# Designing an antibody against a putative GNAT family acetyltransferase from Kribbella

Target sequence: MSSEGQAAAAEDLIDNTGQGRFELCRDGELVGWLYYTHLRPNRYALQHTEVESSHQHQGVAGAMVRRVLDEIRSREGTITAICPFVVDYLSRTTTYADLIDGRHPGYSNRAAAESAARAKAGG

Starting antibody Fv, numbered sequentially along each chain: VH: QVQLVQSGAEVKETGESLNISCKVSGNSFTFHGISWVRQMPGNGLEWMGRISPYYSDINYRPSFQGHVTISADKSTSTAYLQWRSLKASDTAMYYCARSNNFLFDGIIYYGAFQIWGQGTMVTVSS VL: EIVMTQSPLTLPVTPGAPASISCRSSQSLLDYFDNDQLDWYLQKPGQSPQLLIYLASSRFSGVPDRFSGSGSGTDFTLKISRVEAEDVGVYYCMQSLEGVDFGQGTRLEIK

All structures and outcomes here are computed, not measured.

## Design 1: light N35F + light F60L

Light Asn35 in CDR-L1 rests against target Arg40 and hydrogen-bonds to its backbone, while light Phe60 in CDR-L2 grazes target Thr17 and Gly18. Predicted binding is sharply reduced, so the start remains the working design. No reliable complex emerges. Phenylalanine cannot supply asparagine's hydrogen bond, which may matter.

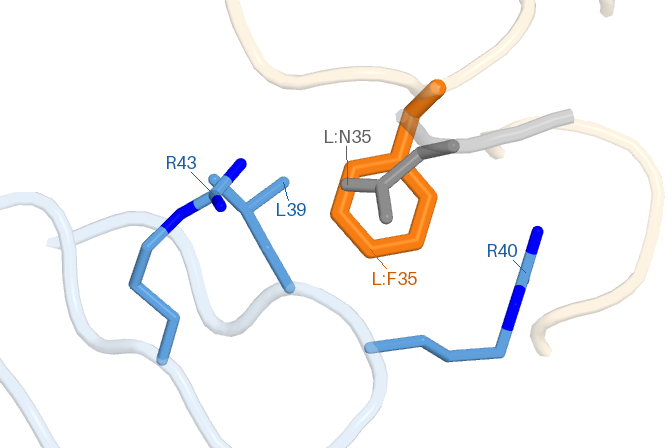
Light N35F near target Leu39, Arg40 and Arg43, with the old side chain gray, the new one orange and target residues blue. In every panel, a dashed line is a polar contact in that particular model; some don't hold up in repeat predictions, and the text doesn't count them.

## Design 2: heavy N100H + light L55V + light S58W

Heavy Asn100 in CDR-H3 hydrogen-bonds to the target Tyr36 backbone. In CDR-L2, light Leu55 lies against target Leu39 and Arg40, and light Ser58 hydrogen-bonds to Arg40.

Computed binding goes up, making this the working design. Heavy His100 only brushes target Thr37 and light Val55 has no lasting contact, but light Trp58 covers target His38, Arg40 and Pro41. A broad ring suits arginine and proline surfaces, so it plausibly drives the gain.

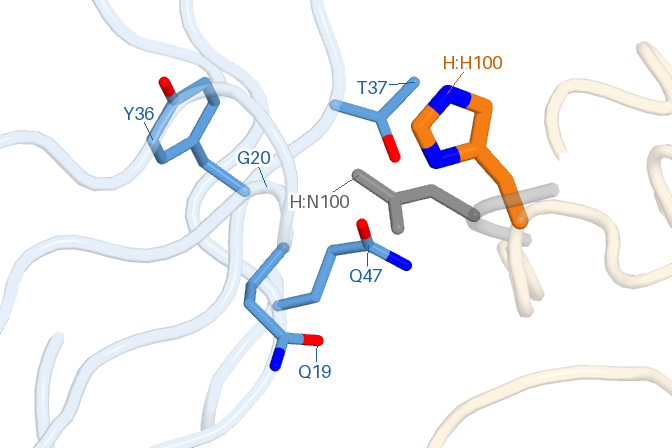
Heavy N100H with target Gln19, Gly20, Tyr36, Thr37 and Gln47.

## Design 3: heavy N27F + heavy S28D + heavy S52A

In CDR-H1, heavy Asn27 and Ser28 hydrogen-bond to target Arg21 and Gln19, respectively. Heavy Ser52 in CDR-H2 has no steady contact.

The set is predicted to impair binding severely and is dropped. Heavy Phe27 meets target Gln19, and heavy Asp28 bonds to Gln19 and Tyr35. Backbone hydrogen bonds from heavy Asn101 to target Gln47 and light Phe33 to target Arg40 disappear, perhaps because the loops settle differently.

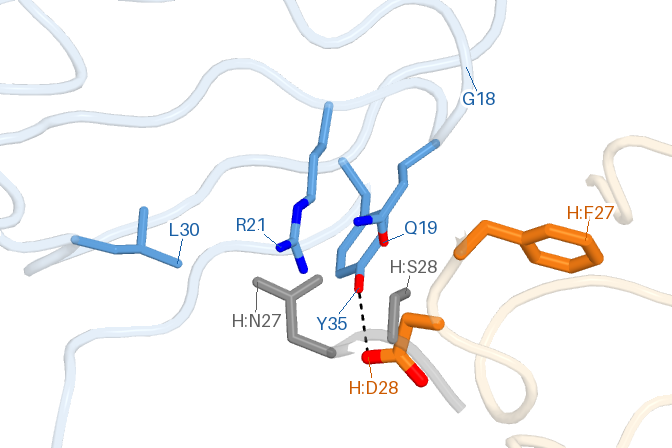
Heavy S28D and N27F with target Gly18, Gln19, Arg21, Leu30 and Tyr35.

## Design 4: heavy N101L + light D34N

The backbone of heavy Asn101 in CDR-H3 hydrogen-bonds to target Gln47, and light Asp34 in CDR-L1 forms a salt bridge with target Arg103. Computed binding goes down steeply, and neither substitution stays. The complex cannot be modelled reliably. Removing the charge that pairs with Arg103 is a plausible cause, though the leucine may contribute.

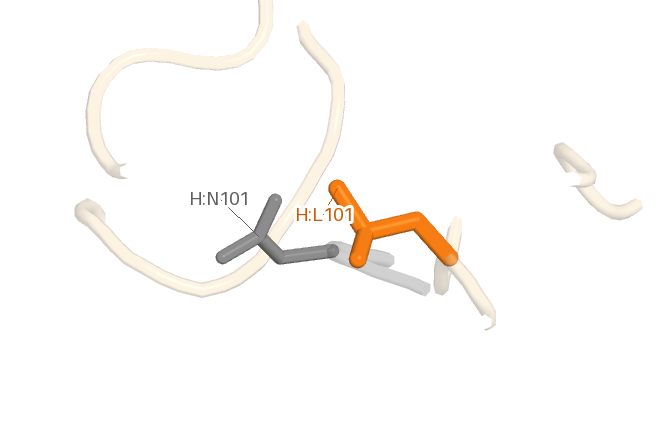
Heavy N101L, with no target residue close enough to draw.

## Design 5: heavy G111S + heavy F113L

Neither heavy Gly111 nor Phe113, both in CDR-H3, touches the target consistently. Predicted binding is improved, and both substitutions enter the working design.

Heavy Ser111 skims target Leu39, while heavy Leu113 stays off the interface. Elsewhere, heavy Val2, Thr30 and Phe102 gain contact with target Gly18, Tyr35 and Ala45, respectively, although other contacts lapse. The benefit is probably indirect, through loop shape.

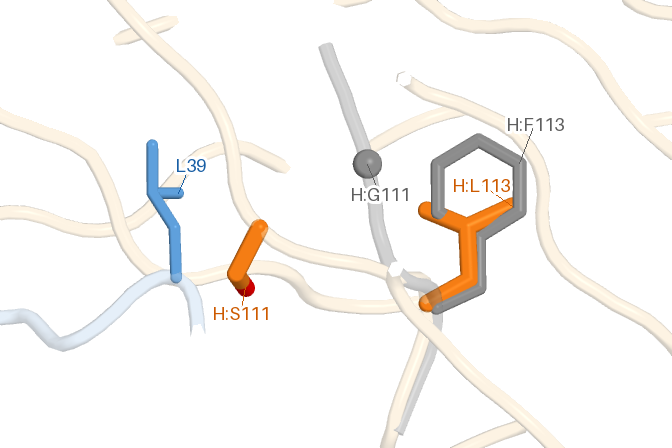
Heavy G111S and F113L with target Leu39, the old binder laid onto the new pose.

## Design 6: heavy L103M + light N35Y

Heavy Leu103 in CDR-H3 leans on target Lys120. Light Asn35 now touches target Leu39 and hydrogen-bonds to Arg40 and Arg43.

This pair is predicted to impair binding greatly and is discarded. Heavy Met103 keeps the lysine contact and adds a backbone bond, but light Tyr35 merely rests on target Arg40. As in design 1, a ring seems a poor substitute for a compact hydrogen-bonding group.

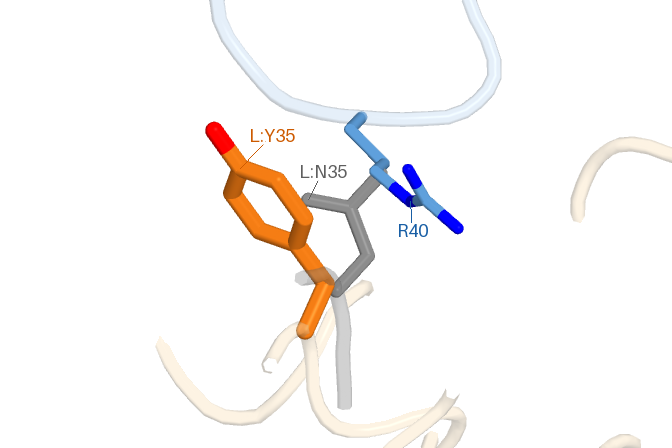
Light N35Y with target Arg40, the old binder laid onto the new pose.

## Design 7: heavy H100P + heavy N101G + light W58S

Heavy His100 contacts target Gln19, the heavy Asn101 backbone bonds to target Thr37 and Gln47, and light Trp58 covers target Arg40 and Pro41.

Predicted binding is reduced, so the working design stands. Heavy Pro100 grazes target Thr37, heavy Gly101 keeps only the Gln47 bond, and light Ser58 touches only Pro41. Less coverage of Arg40 and altered CDR-H3 flexibility could both contribute.

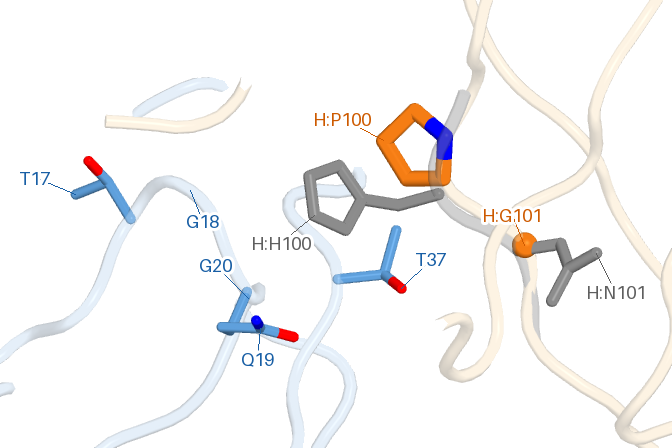
Heavy H100P and N101G with target Thr17, Gly18, Gln19, Gly20 and Thr37.

## Design 8: heavy N101Q + heavy I108W + light V55Q + light W58V

Heavy Asn101 bonds to target Thr37 and Gln47, and heavy Ile108 in CDR-H3 brushes target Lys120. Light Val55 skims target Leu39 and Arg40, while light Trp58 spans Arg40 and Pro41.

Computed binding goes far down, and the set is dropped. Heavy Trp108 adds little, heavy Gln101 loses the Thr37 bond, and light Val58 misses Pro41. These losses may outweigh light Gln55's new bond to the target Arg40 backbone.

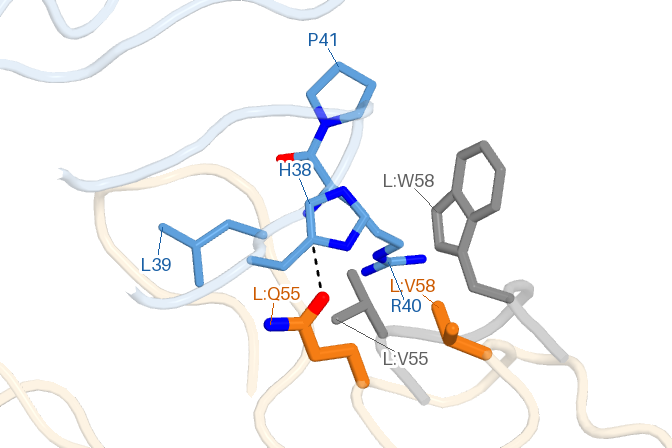
Light V55Q and W58V with target His38, Leu39, Arg40 and Pro41.

## Design 9: heavy N101Q + heavy F102Y + light F33Y

Beside heavy Asn101 and its backbone bonds, heavy Phe102 nestles among target Thr37, Leu39, Ala45, Gln47 and Ile82. Light Phe33 in CDR-L1 contacts target Leu39 and His104, and its backbone bonds to Arg43.

Predicted binding is greatly reduced, and nothing carries forward. With no dependable structure, the cause is uncertain, but burying a hydroxyl in heavy Phe102's largely nonpolar site could be costly.

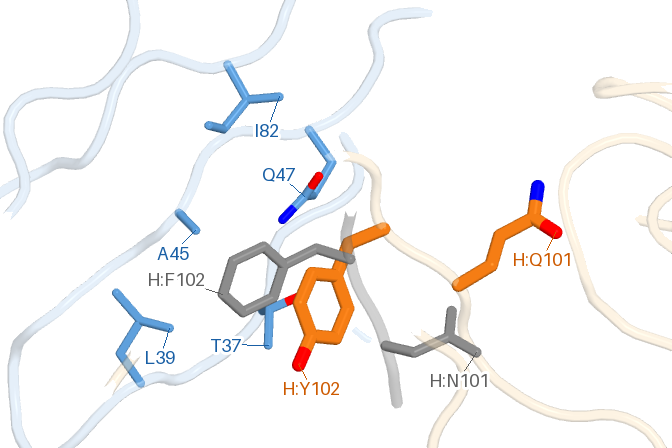
Heavy F102Y and N101Q with target Thr37, Leu39, Ala45, Gln47 and Ile82.

## Design 10: heavy G26S + heavy F104G + light F33I + light V55I

Heavy Gly26 in CDR-H1 grazes target Gln19, and heavy Phe104 in CDR-H3 sits against target Ile82, Gly106 and Tyr107. Light Phe33 contacts target Leu39, Arg43 and His104, while light Val55 skims Leu39 and Arg40.

Computed binding goes down heavily, leaving the working design in place. No convincing complex forms, probably because aromatic surface is stripped from both chains.

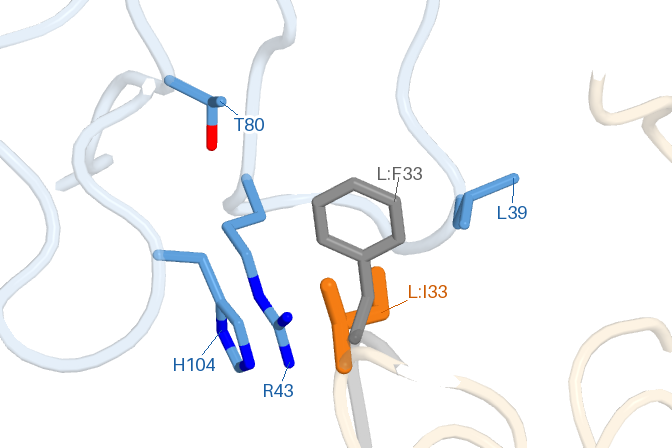
Light F33I with target Leu39, Arg43, Thr80 and His104, the variant laid onto the earlier design's pose.

## Design 11: heavy F31Q + heavy R98Y + light Y32S + light N35W

Heavy Phe31 in CDR-H1 touches target Tyr35, Gln47 and His48, and heavy Arg98 in CDR-H3 bonds to the target Gly18 backbone. Light Tyr32 in CDR-L1 rests on and backbone-bonds to target His104, while light Asn35 bonds to target Arg40 and Arg43.

The combination is predicted to impair binding markedly and is set aside. Its placement is unreliable, and lost ring contacts or hydrogen bonds could each be responsible.

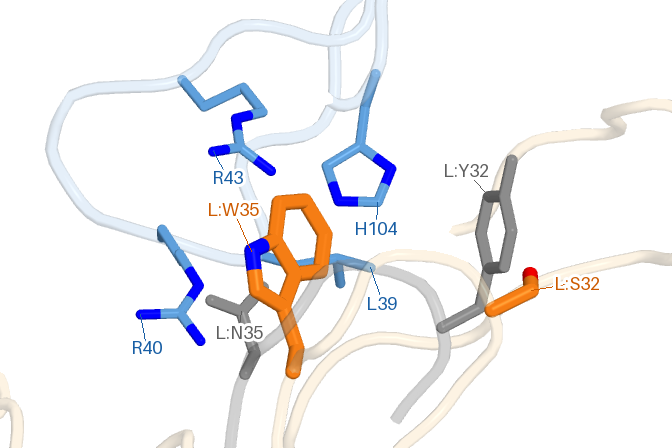
Light N35W and Y32S with target Leu39, Arg40, Arg43 and His104.

## Design 12: heavy N101L + heavy F104Y + heavy Y110D + heavy S111T

All are in CDR-H3. Heavy Asn101 bonds to target Thr37 and Gln47, heavy Phe104 contacts target Ile82, Gly106 and Tyr107, and heavy Tyr110 and Ser111 brush target Leu39.

Computed binding goes down, so these are not kept. Heavy Tyr104 preserves the ring's contacts, heavy Asp110 has none that last, and heavy Thr111 grazes target Thr37. Heavy Leu101 loses the Thr37 bond, as glycine and glutamine did, suggesting that asparagine helps position this backbone.

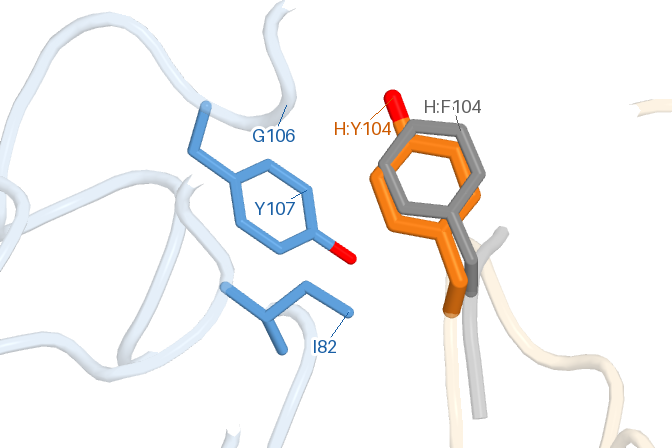
Heavy F104Y with target Ile82, Gly106 and Tyr107.

## Design 13: heavy N27F + heavy S28D + heavy Y54S + heavy L103F

Heavy Asn27 now rests on target Gln19, and heavy Ser28 skims Gln19 and Tyr35. Heavy Tyr54 in CDR-H2 grazes target His48, while heavy Leu103 contacts target Lys120.

Predicted binding is improved, giving a new working design. Heavy Phe27 lies against target Gln19, which gains hydrogen bonds from heavy Asp28 and the heavy Thr30 backbone. Heavy Ser54 has no steady contact, and heavy Phe103 meets target Lys120, whose long side chain may suit a ring. N27F + S28D also appeared in design 3, so the differing outcomes likely reflect S52A there, the accompanying substitutions here, or the changed CDR-H3.

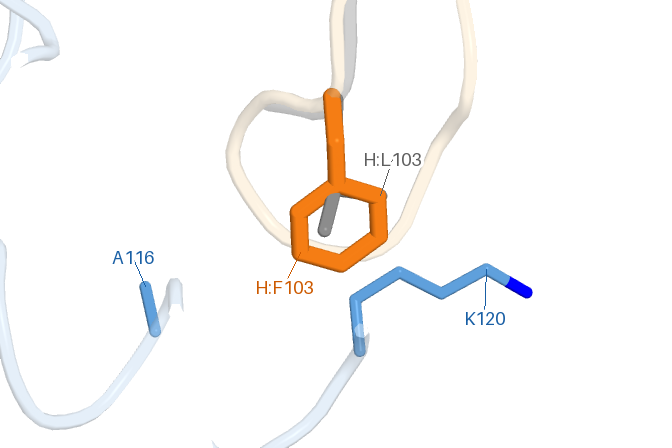
Heavy L103F with target Ala116 and Lys120.

## Design 14: heavy R98Y + heavy F102Q

Heavy Arg98 bonds to the target Gly18 backbone, and heavy Phe102 occupies the site around target Leu39, Ala45 and Ile82. Computed binding goes down drastically, and both substitutions are dropped. No trustworthy complex results. As with tyrosine, added polarity may suit that site poorly, though losing the arginine could also matter.

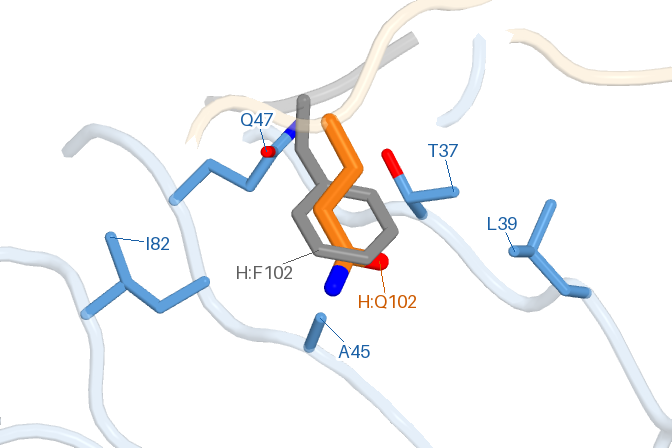
Heavy F102Q with target Thr37, Leu39, Ala45, Gln47 and Ile82.

## Design 15: heavy H100Q + light V55L + light W58S

Heavy His100 now contacts target Thr37. Light Val55 skims target Leu39 and Arg40, and light Trp58 covers Arg40 and Pro41.

Predicted binding is strongly reduced, so the working design stays. Heavy Gln100 bonds to the target Gly20 and Tyr36 backbones, and the light residues regain their original contacts. However, the antibody shifts: heavy Asp28 and Thr30 lose their bonds to target Gln19, and Asp28 approaches target Glu50, where like charges probably repel.

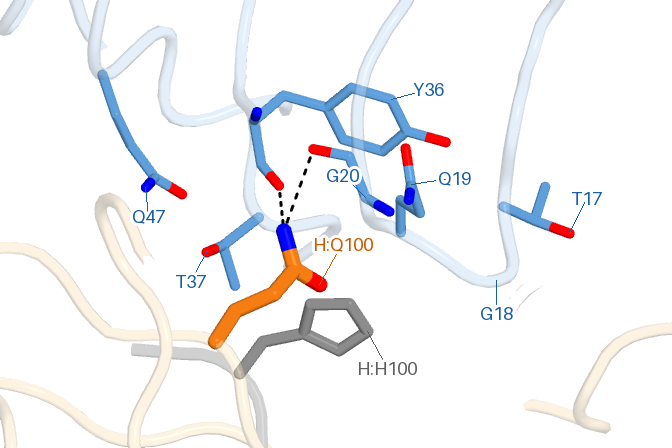
Heavy H100Q with target Thr17, Gly18, Gln19, Gly20, Tyr36, Thr37 and Gln47.

## What this target wants from a binder

The best overall is design 13, which includes the substitutions of designs 2 and 5. Its predicted binding is greatly improved over the start, with a confidently modelled interface.

Final sequence: VH: QVQLVQSGAEVKETGESLNISCKVSGFDFTFHGISWVRQMPGNGLEWMGRISPSYSDINYRPSFQGHVTISADKSTSTAYLQWRSLKASDTAMYYCARSHNFFFDGIIYYSALQIWGQGTMVTVSS VL: EIVMTQSPLTLPVTPGAPASISCRSSQSLLDYFDNDQLDWYLQKPGQSPQLLIYVASWRFSGVPDRFSGSGSGTDFTLKISRVEAEDVGVYYCMQSLEGVDFGQGTRLEIK

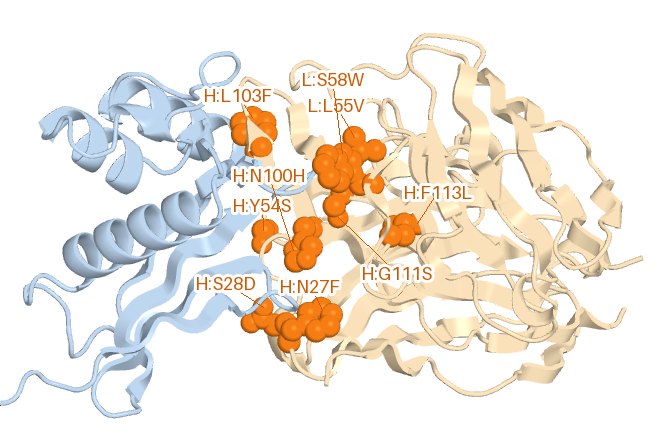
The final complex, with the target pale blue, the binder pale orange and side chains that differ from the start as orange spheres.

Because substitutions always come in groups, individual roles are inferred. The predictions favor an aromatic CDR-H3 tip: heavy Phe102 at target Leu39, Ala45 and Ile82, heavy Phe103 at Lys120, and heavy Phe104 at Ile82 and Tyr107. They also favor rings at heavy 31 for target Tyr35 and His48, light 32 and 33 for target His104, and light 58 for target Arg40 and Pro41.

Around these, the models prefer well-placed polar groups: light Asp34 for target Arg103, light Asn35 for Arg40 and Arg43, heavy Asn101 with its backbone facing Thr37 and Gln47, heavy Arg98 for Gly18 and, depending on context, heavy Asp28 for Gln19.

The predictions argue against rings at light 35, polar groups at heavy 102, shrinking light Trp58, and replacing heavy Arg98, heavy Asn101 or light Asp34.